# Reading a nanobody interface with a DUF2007 protein

The target is a DUF2007 domain-containing protein from Bacteroidota.

Target sequence: MKFELLYSFDNYVSAHIALGRLQHEGIDCYLVDEHSATITPYLSNALGGIKLMVDQTRVEEAIALLAETAGE

Starting nanobody, numbered sequentially along its chain: EVQLVESGGGLVQPGGSLRLSCAASGRITLFVAEAWYRQAPGKGRELVAGIDVLGNTLYADSVKGRFTISRDNAKNTLYLQMNSLRPEDTAVYYCAASHRGYFGGGGYNEDYLDYWGQGTLVTVSS

Modelled complex:
């Protein structure tokens, strides 16, 4: 199973809301945190953010689910 | 295969308005991020406005308050409403879109925009 980067977040709250929405619909996805304030506090927020990785076969479906949320 | 086709460009007097459209067609018509860029003669391409799948918008400082980006998901069309146009807005305007990763809240990077239109010319001149 291959994963693609769907979106990068600048905060954990938004990232986990999106993750939970996709997981609720049964889409395989996970977050990659390229910032770790607890381990490496010197890293700037510009280094990547919190990346939402999604099953590459479900990307279009994932985008549609996220777009529905934004339309509310 | 994905096609983005811009329309709505033209000649307008300073202070006038135009609305640009970008129609998406092909296999993918819904994107993580979409943007308008512009390129004036002899200058680099610059971000004008962006909108992402979550509804967040971003504007270049030079167009804030004058331009509005929006999207009609039912028509698979991205819009740029341009009001109070100035001669310095003269450029070829491009729509661009990404089907994958982009940094929300941090701005738009051209390298992440996978699909580009051919451009529509806007000339603001008296």
């Amino acid at each position: 199973m291959k994963f693609e980067l769907l979106y990068s977040f600048d905060n954990y709250v938004s990232a986990h809301i999106a993750l939970g929405r996709l997981q609720h619909e049964g889409i395989d996805c996970y977050l990659v945190d390229e910032h770790s304030a607890t381990i490496t506090p010197y890293l700037s927020n510009a280094l990547g953010g919190i990346k939402l990785m999604v099953d590459q076969t479900r990307v279009e479906e994932a985008i549609a689910l996220l777009a529905e949320t934004a339309g509310e | 295969e994905v096609q983005l086709v811009e329309s709505g460009g033209g000649l307008v007097q300073p202070g006038g308005s135009l609305r640009l459209s970008c129609a998406a067609s092909g296999r993918i018509t819904l994107f993580v991020a979409e943007a308008w860029y512009r390129q004036a003669p002899g200058k680099g391409r610059e971000l004008v406005a962006g909108i992402d799948v979550l509804g967040n918008t971003l504007y270049a400082d030079s167009v804030k308050g004058r331009f509005t980006i929006s999207r009609d998901n039912a028509k698979n069309t991205l819009y740029l409403q341009m009001n109070s146009l100035r001669p310095e807005d003269t450029a070829v305007y491009y729509c661009a879109a990404s089907h994958r990763g982009y940094f929300g809240g941090g701005g738009y990077n051209e390298d992440y925009l996978d699909y580009w239109g051919q451009g529509t010319l806007v000339t603001v001149s008296s």

Nothing here is measured: all structures and binding effects are computational predictions.

## CDR1 and CDR2 beside the target's helices

Binder residue I28 only grazes target E60. Would binding suffer with the substitution I28Q? No, it is predicted to hold steady. Q28 rests against E60, while binder V32 loses contact with target Y7. The parent, meaning the best design so far, remains the starting sequence.

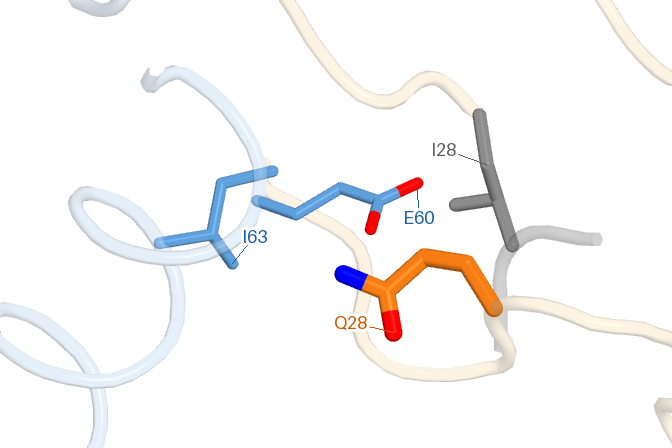
I28Q near target E60 and I63, with the old side chain gray, the new one orange and target residues blue. The close-ups each come from a single predicted structure, whose polar contacts are dashed; some don't hold up in repeat predictions, and the text doesn't count them.

What is the likely effect of L54F, at a CDR2 leucine lying against target Y7 and L66? A predicted gain, and this mutant becomes the parent. In a shifted pose, F54 keeps both partners and reaches target F9 and A18, while binder R100 meets target L6. The larger ring probably fills this hydrophobic patch more completely.

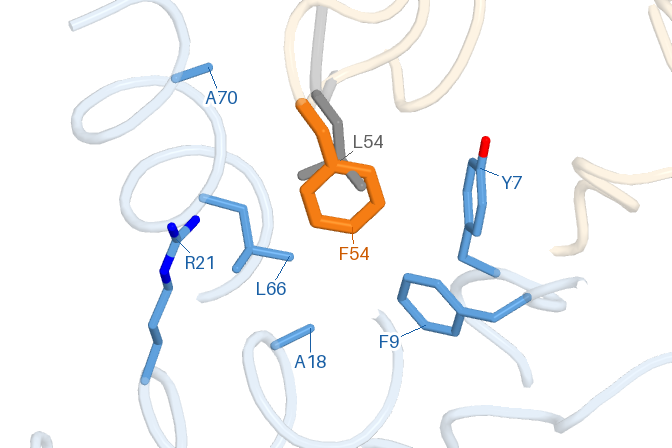
L54F among target Y7, F9, A18 and L66.

## CDR3 along the target's strand

Binder F103 touches target S8, A46 and G48. Is F103S better than the parent, worse, or the same? About the same in the prediction, so it is not kept. S103 hydrogen-bonds to the backbone of target S8 and D10 and touches F9. The pose shifts, and binder G101 gains a backbone bond to target S8 but loses one to L5, while binder H99 loses its bond to target E60. Gains and losses may cancel.

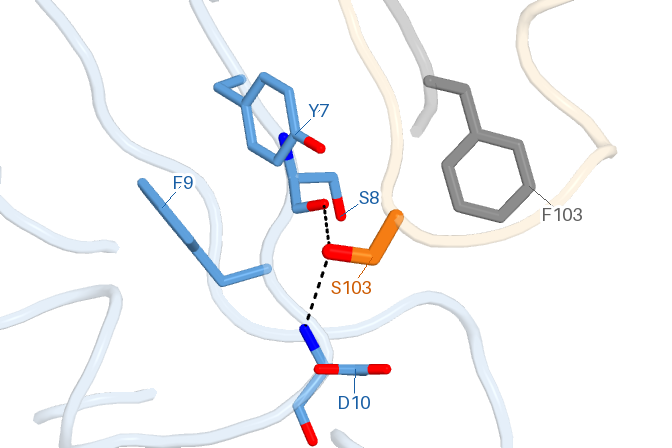
F103S beside target Y7, S8, F9 and D10, with the old binder laid onto the new pose.

Binder H99 hydrogen-bonds to target E60, and G101 pairs with the backbone of target L5 and L6. What happens when the binder carries H99R and G101K? Predicted binding improves, and both are kept. R99 lies on target V59 and I63, while K101 pairs with the backbone of target L6 and S8 and leans on Y7. The long aliphatic stems and altered strand pairing may outweigh losses such as F54's contact with target A18, but neither substitution can be credited alone.

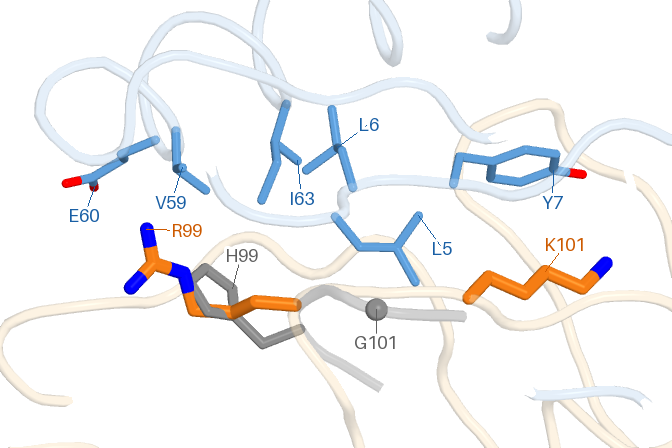
H99R and G101K with target L5, L6, Y7, V59, E60 and I63.

Would binding suffer if R99T replaced the arginine now resting on target V59 and I63? Yes, predicted binding falls sharply, and no reliable pose emerges. Threonine may be too short to support the loop as it sits in this parent, though that need not hold with other neighbors.

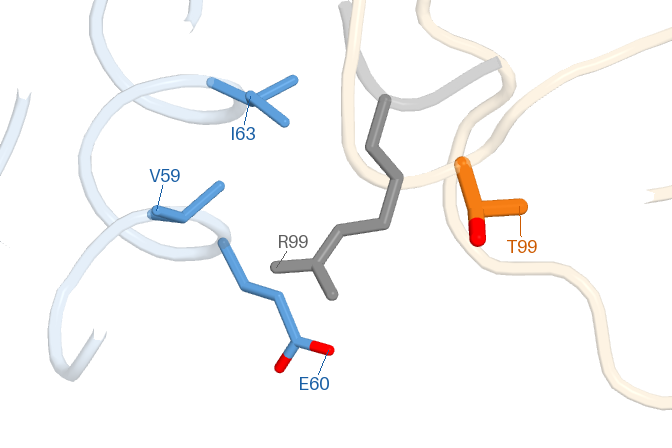
R99T near target V59, E60 and I63.

## The strand and its flanking helices

Binder V32 touches target L6, Y7 and I63, R99 touches V59 and I63, and K101 pairs with the target strand. What is the likely effect of V32Y, R99Y and K101I together? A large predicted loss, with no dependable placement of the binder. Crowding by the two new rings is plausible, but the three effects cannot be separated.

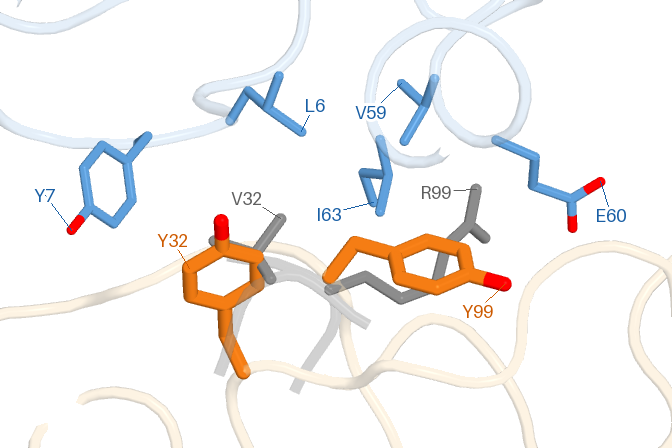
R99Y and V32Y with target L6, Y7, V59 and I63.

Binder F54 sits on target Y7, F9 and L66, and F103 on target F9, D10, G48 and G49. How does the F54N, F103Q mutant compare with the parent? It is predicted to be far worse, and its pose is uncertain. Two rings become polar amides, which probably strips hydrophobic cover from around target F9.

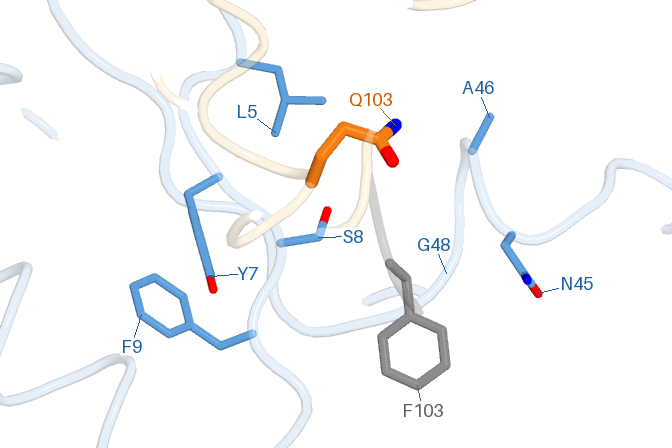
F103Q near target S8, F9, N45 and G48, with the mutant laid onto the parent's pose.

Binder R100 contacts target L6, and Y102 contacts target L5 and A46. What happens with R100L and Y102R? Computed binding deteriorates greatly, leaving no trustworthy pose. Both positions flank the strand-pairing K101, so either substitution might unsettle that stretch of CDR3.

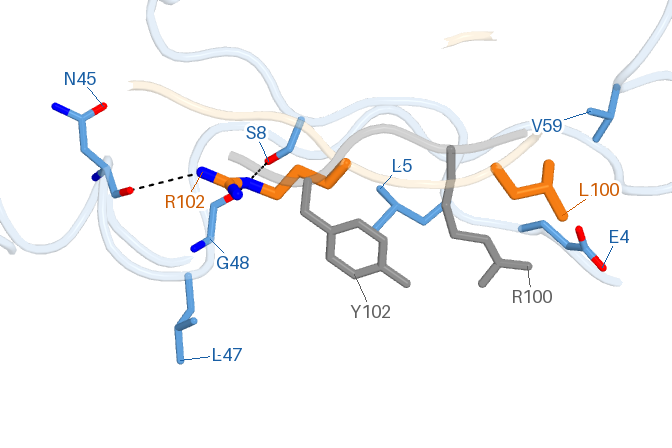
Y102R and R100L near target E4, L5, S8 and N45.

Binder L30 rests on target A64, while G106 has no consistent target contact. Would L30E with G106A hurt binding? Yes, the predicted loss is large. E30 lies against target E60 and I63, and A106 still finds no regular partner. Two neighboring carboxylates may repel, although the added methyl at 106 could also restrict CDR3.

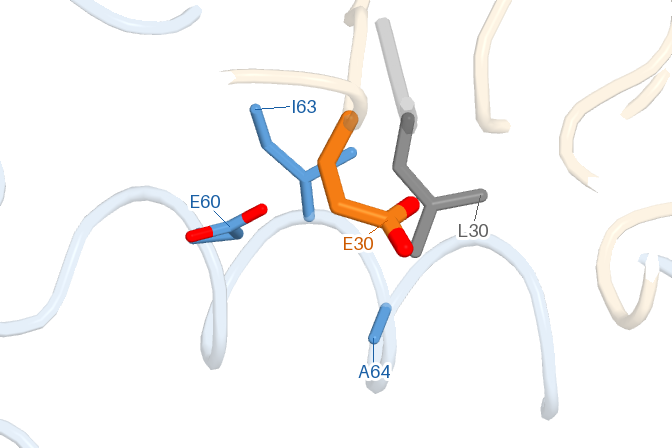
L30E beside target E60, I63 and A64.

What is the likely effect of V53S, at a CDR2 valine nestled against target Y7, L66 and A67? A steep fall in predicted binding, with no convincing pose. This lone substitution suggests that the patch needs nonpolar contact, which a small, water-loving serine supplies poorly.

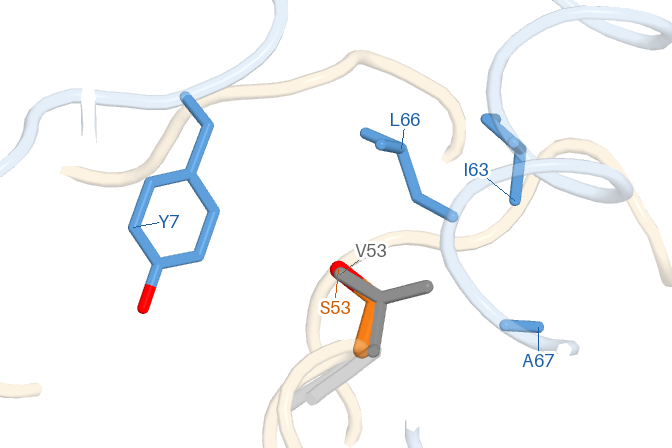
V53S with target Y7, I63, L66 and A67, the mutant laid onto the parent's pose.

Binder R27 only brushes target E60, R99 touches V59 and I63, and F103 covers the area around target F9 and G48. Is a mutant with R27Y, R99S and F103M better, worse, or the same? Far worse, by prediction. Reduced CDR3 packing may contribute, but without a credible pose the contacts cannot settle the cause.

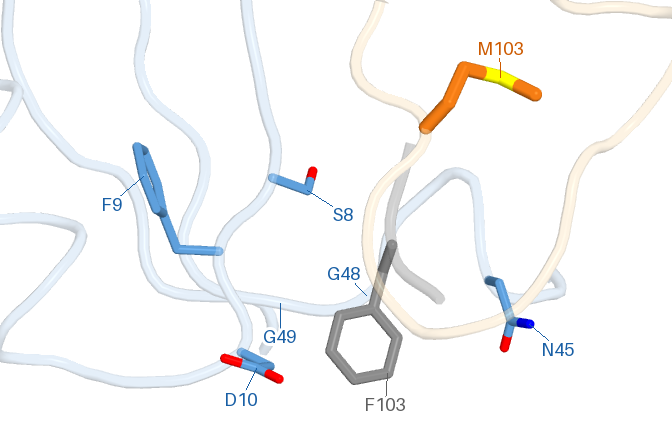
F103M near target F9, D10, G48 and G49, with the mutant laid onto the parent's pose.

Binder D52 touches and hydrogen-bonds to target Y7, while Y102 lies on target L5 and A46. What happens with D52T and Y102N? Modelled binding drops heavily, and the binder cannot be placed reliably. Threonine may miss the bond that aspartate makes, and asparagine offers less surface than tyrosine; either could matter.

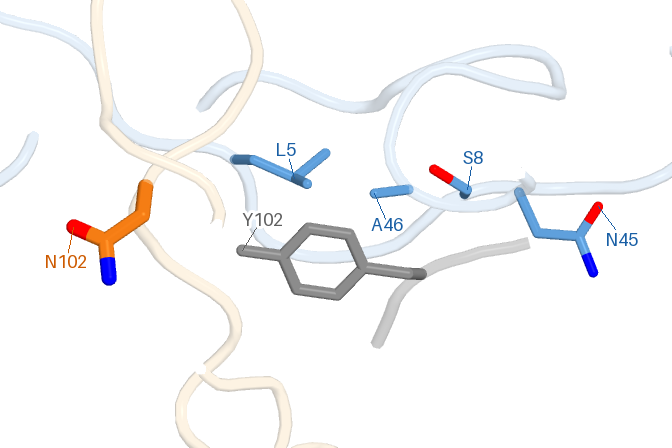
Y102N near target L5, S8, N45 and A46, with the mutant laid onto the parent's pose.

Binder K101 pairs with the backbone of target L6 and S8 and leans on Y7. Would binding suffer with K101A? Yes, it is predicted to suffer badly. A101 keeps L6 and Y7 but loses the S8 bond. Binder V53, R99 and R100 also let go of target Y7, V59 and L6, respectively. The loop seems to seat less well, and shortness alone is a doubtful explanation, since glycine pairs with this strand in earlier designs.

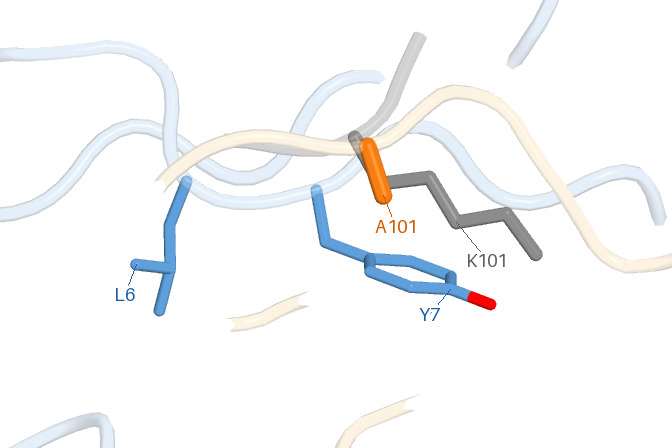
K101A beside target L6 and Y7.

## Around target E60 and the strand edge

The parent still carries just L54F, H99R and G101K. Its L30 touches target A64, and V32 touches target L6, Y7 and I63. What is the likely effect of L30N with V32A? A predicted gain, making this the new parent. N30 hydrogen-bonds to target E60 through both backbone and side chain and touches I63 and A64. A32 makes only glancing contact, and binder V53 gains target I63 as R99 loses it. A neutral amide can donate a bond to E60 where glutamate would repel it, though the room freed at 32 may also help.

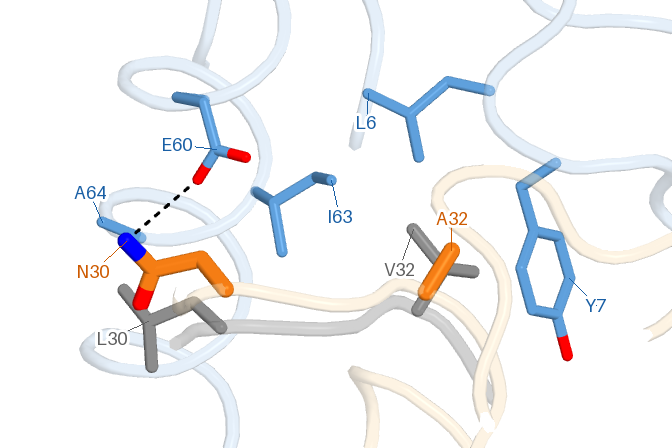
L30N and V32A with target L6, Y7, E60, I63 and A64.

Binder R99 now forms a salt bridge with target E4 and touches V59, while K101 still holds target L6, Y7 and S8. Is R99T with K101G better than the parent, worse, or the same? Predicted binding is about the same, so the parent stays. T99 touches target I63, G101 keeps both backbone bonds, and binder F103 gains a backbone bond to target Y7. The pairing evidently needs no lysine. Threonine may be tolerated now because glycine frees the loop, or because CDR1 has changed.

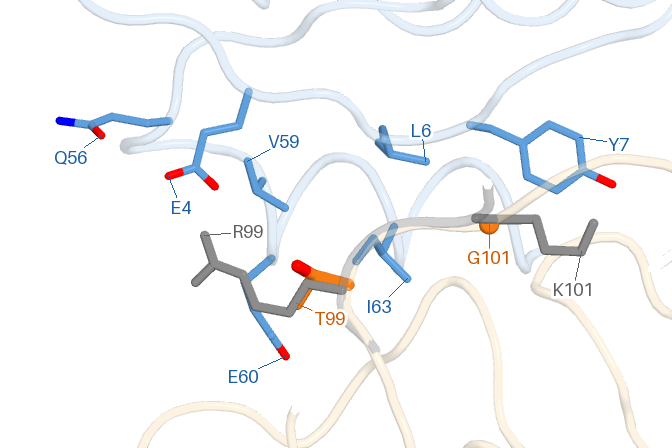
R99T and K101G near target E4, L6, Y7, V59 and I63.

Binder N30 bonds to target E60 and D52 to target Y7, while R100 forms a salt bridge with target E4 and touches L5 and L6. What happens with N30L, D52E and R100I? Predicted binding worsens greatly, with no secure pose. Leucine and isoleucine cannot make those polar side-chain contacts, and glutamate may overshoot Y7, but each one's share is unknown.

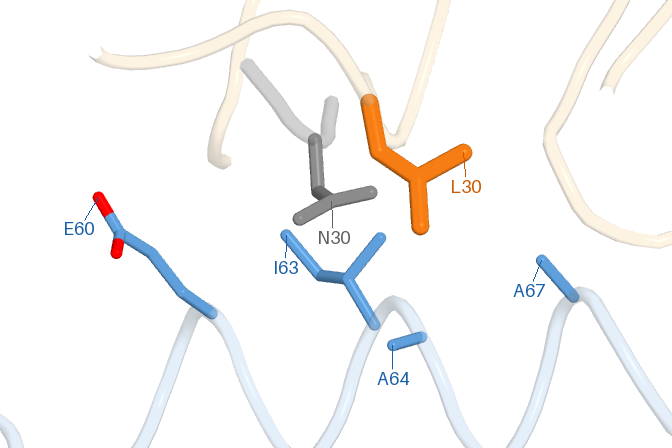
N30L beside target E60, I63, A64 and A67.

Binder F103 lies on target S8, F9, D10, G48 and G49, with R99 at target E4 and V59 and K101 along the strand. Would binding suffer with R99T, K101G and F103S together? No, it is predicted to improve, and all three are kept. T99 touches target I63, and G101 pairs with L6 and S8. S103 hydrogen-bonds to target Y7 and N45 and to the backbone of S8 and D10, while binder T29 gains a bond to target E60. Since R99T with K101G changes little, serine's polar network probably supplies the gain. Its neutral result earlier suggests that it needs suitable surroundings.

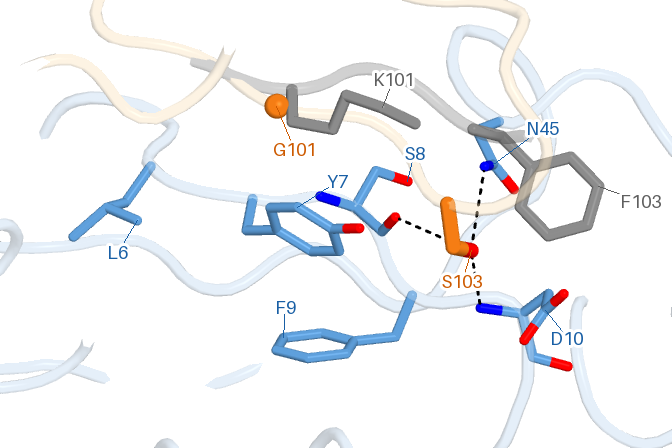
F103S and K101G with target L6, Y7, S8, D10 and N45, the old binder laid onto the new pose.

## The surface around target Y7 and I63

Binder F31 skims target I63, and G101 pairs with target L6 and S8. What is the likely effect of F31W with G101Y? A large predicted loss, without a reliable pose. Tyrosine might disturb the strand pairing, or tryptophan might distort CDR1.

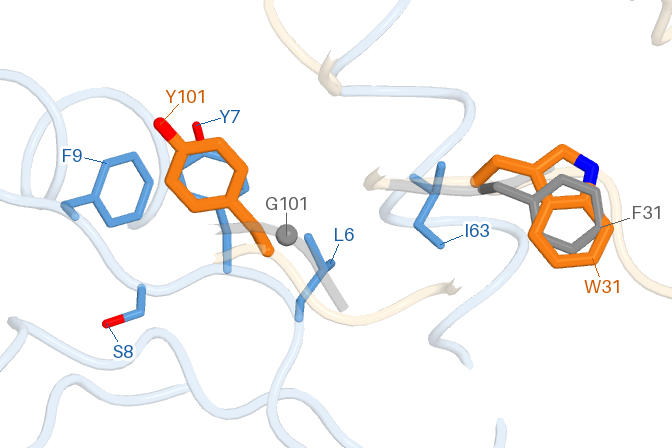
G101Y and F31W near target L6, Y7, S8 and I63, with the mutant laid onto the parent's pose.

Binder A32 lightly touches target L6, Y7 and I63, while V53 sits against target Y7, I63, L66 and A67. Is A32M with V53W better than the parent, worse, or the same? Far worse in the prediction, with the pose left uncertain. Both add bulk facing Y7 and I63, where there is probably little room.

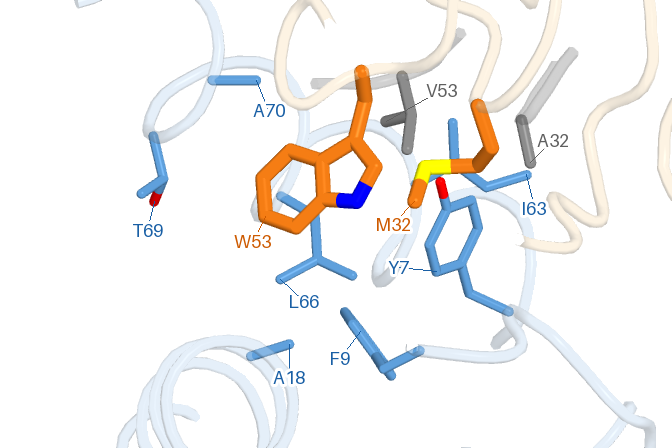
V53W and A32M near target Y7, F9, I63 and L66.

## The whole interface

The best design carries L30N, V32A, L54F, H99T and F103S, with position 101 back at its original glycine. It is predicted to bind far better than the start, and its modelled interface is moderately confident.

Final sequence: EVQLVESGGGLVQPGGSLRLSCAASGRITNFAAEAWYRQAPGKGRELVAGIDVFGNTLYADSVKGRFTISRDNAKNTLYLQMNSLRPEDTAVYYCAASTRGYSGGGGYNEDYLDYWGQGTLVTVSS

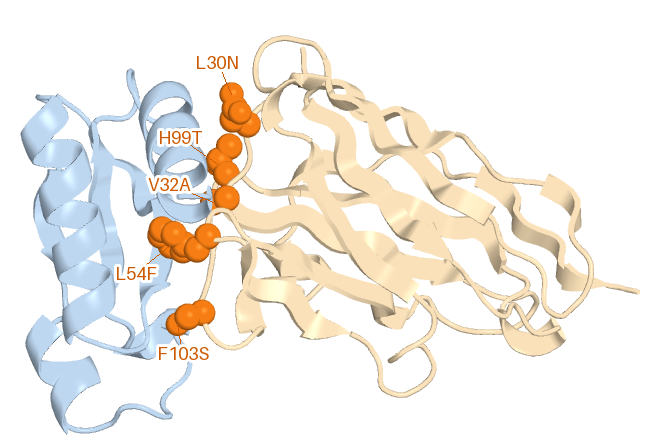
The final complex, with the target pale blue, the binder pale orange and side chains that differ from the start as orange spheres.

The predictions favor a binder that covers the target's hydrophobic patch around Y7, F9, I63 and L66 with a compact nonpolar residue at 53 and an aromatic ring at 54, while D52 bonds to target Y7. They favor a CDR3 that pairs with target L6 and S8 through the backbone of 101, where glycine or lysine can serve. Alongside T99 and G101, a small hydroxyl at 103 extends the bonding to target D10 and N45, and R100 and Y102 rest on target L5. In CDR1, they favor a neutral hydrogen-bond donor at 30 facing target E60, together with a small residue at 32.

They disfavor serine at 53 and, in the parent tested, alanine at 101 or threonine at 99 on its own. Combined substitutions also caution, less specifically, against bulk at 32 and 53, a polar residue at 54, negative charge at 30, isoleucine or tyrosine at 101, and replacing D52, R100 or Y102. Binder positions 99, 101 and 103 are best chosen together, because their predicted effects appear to depend on their surroundings.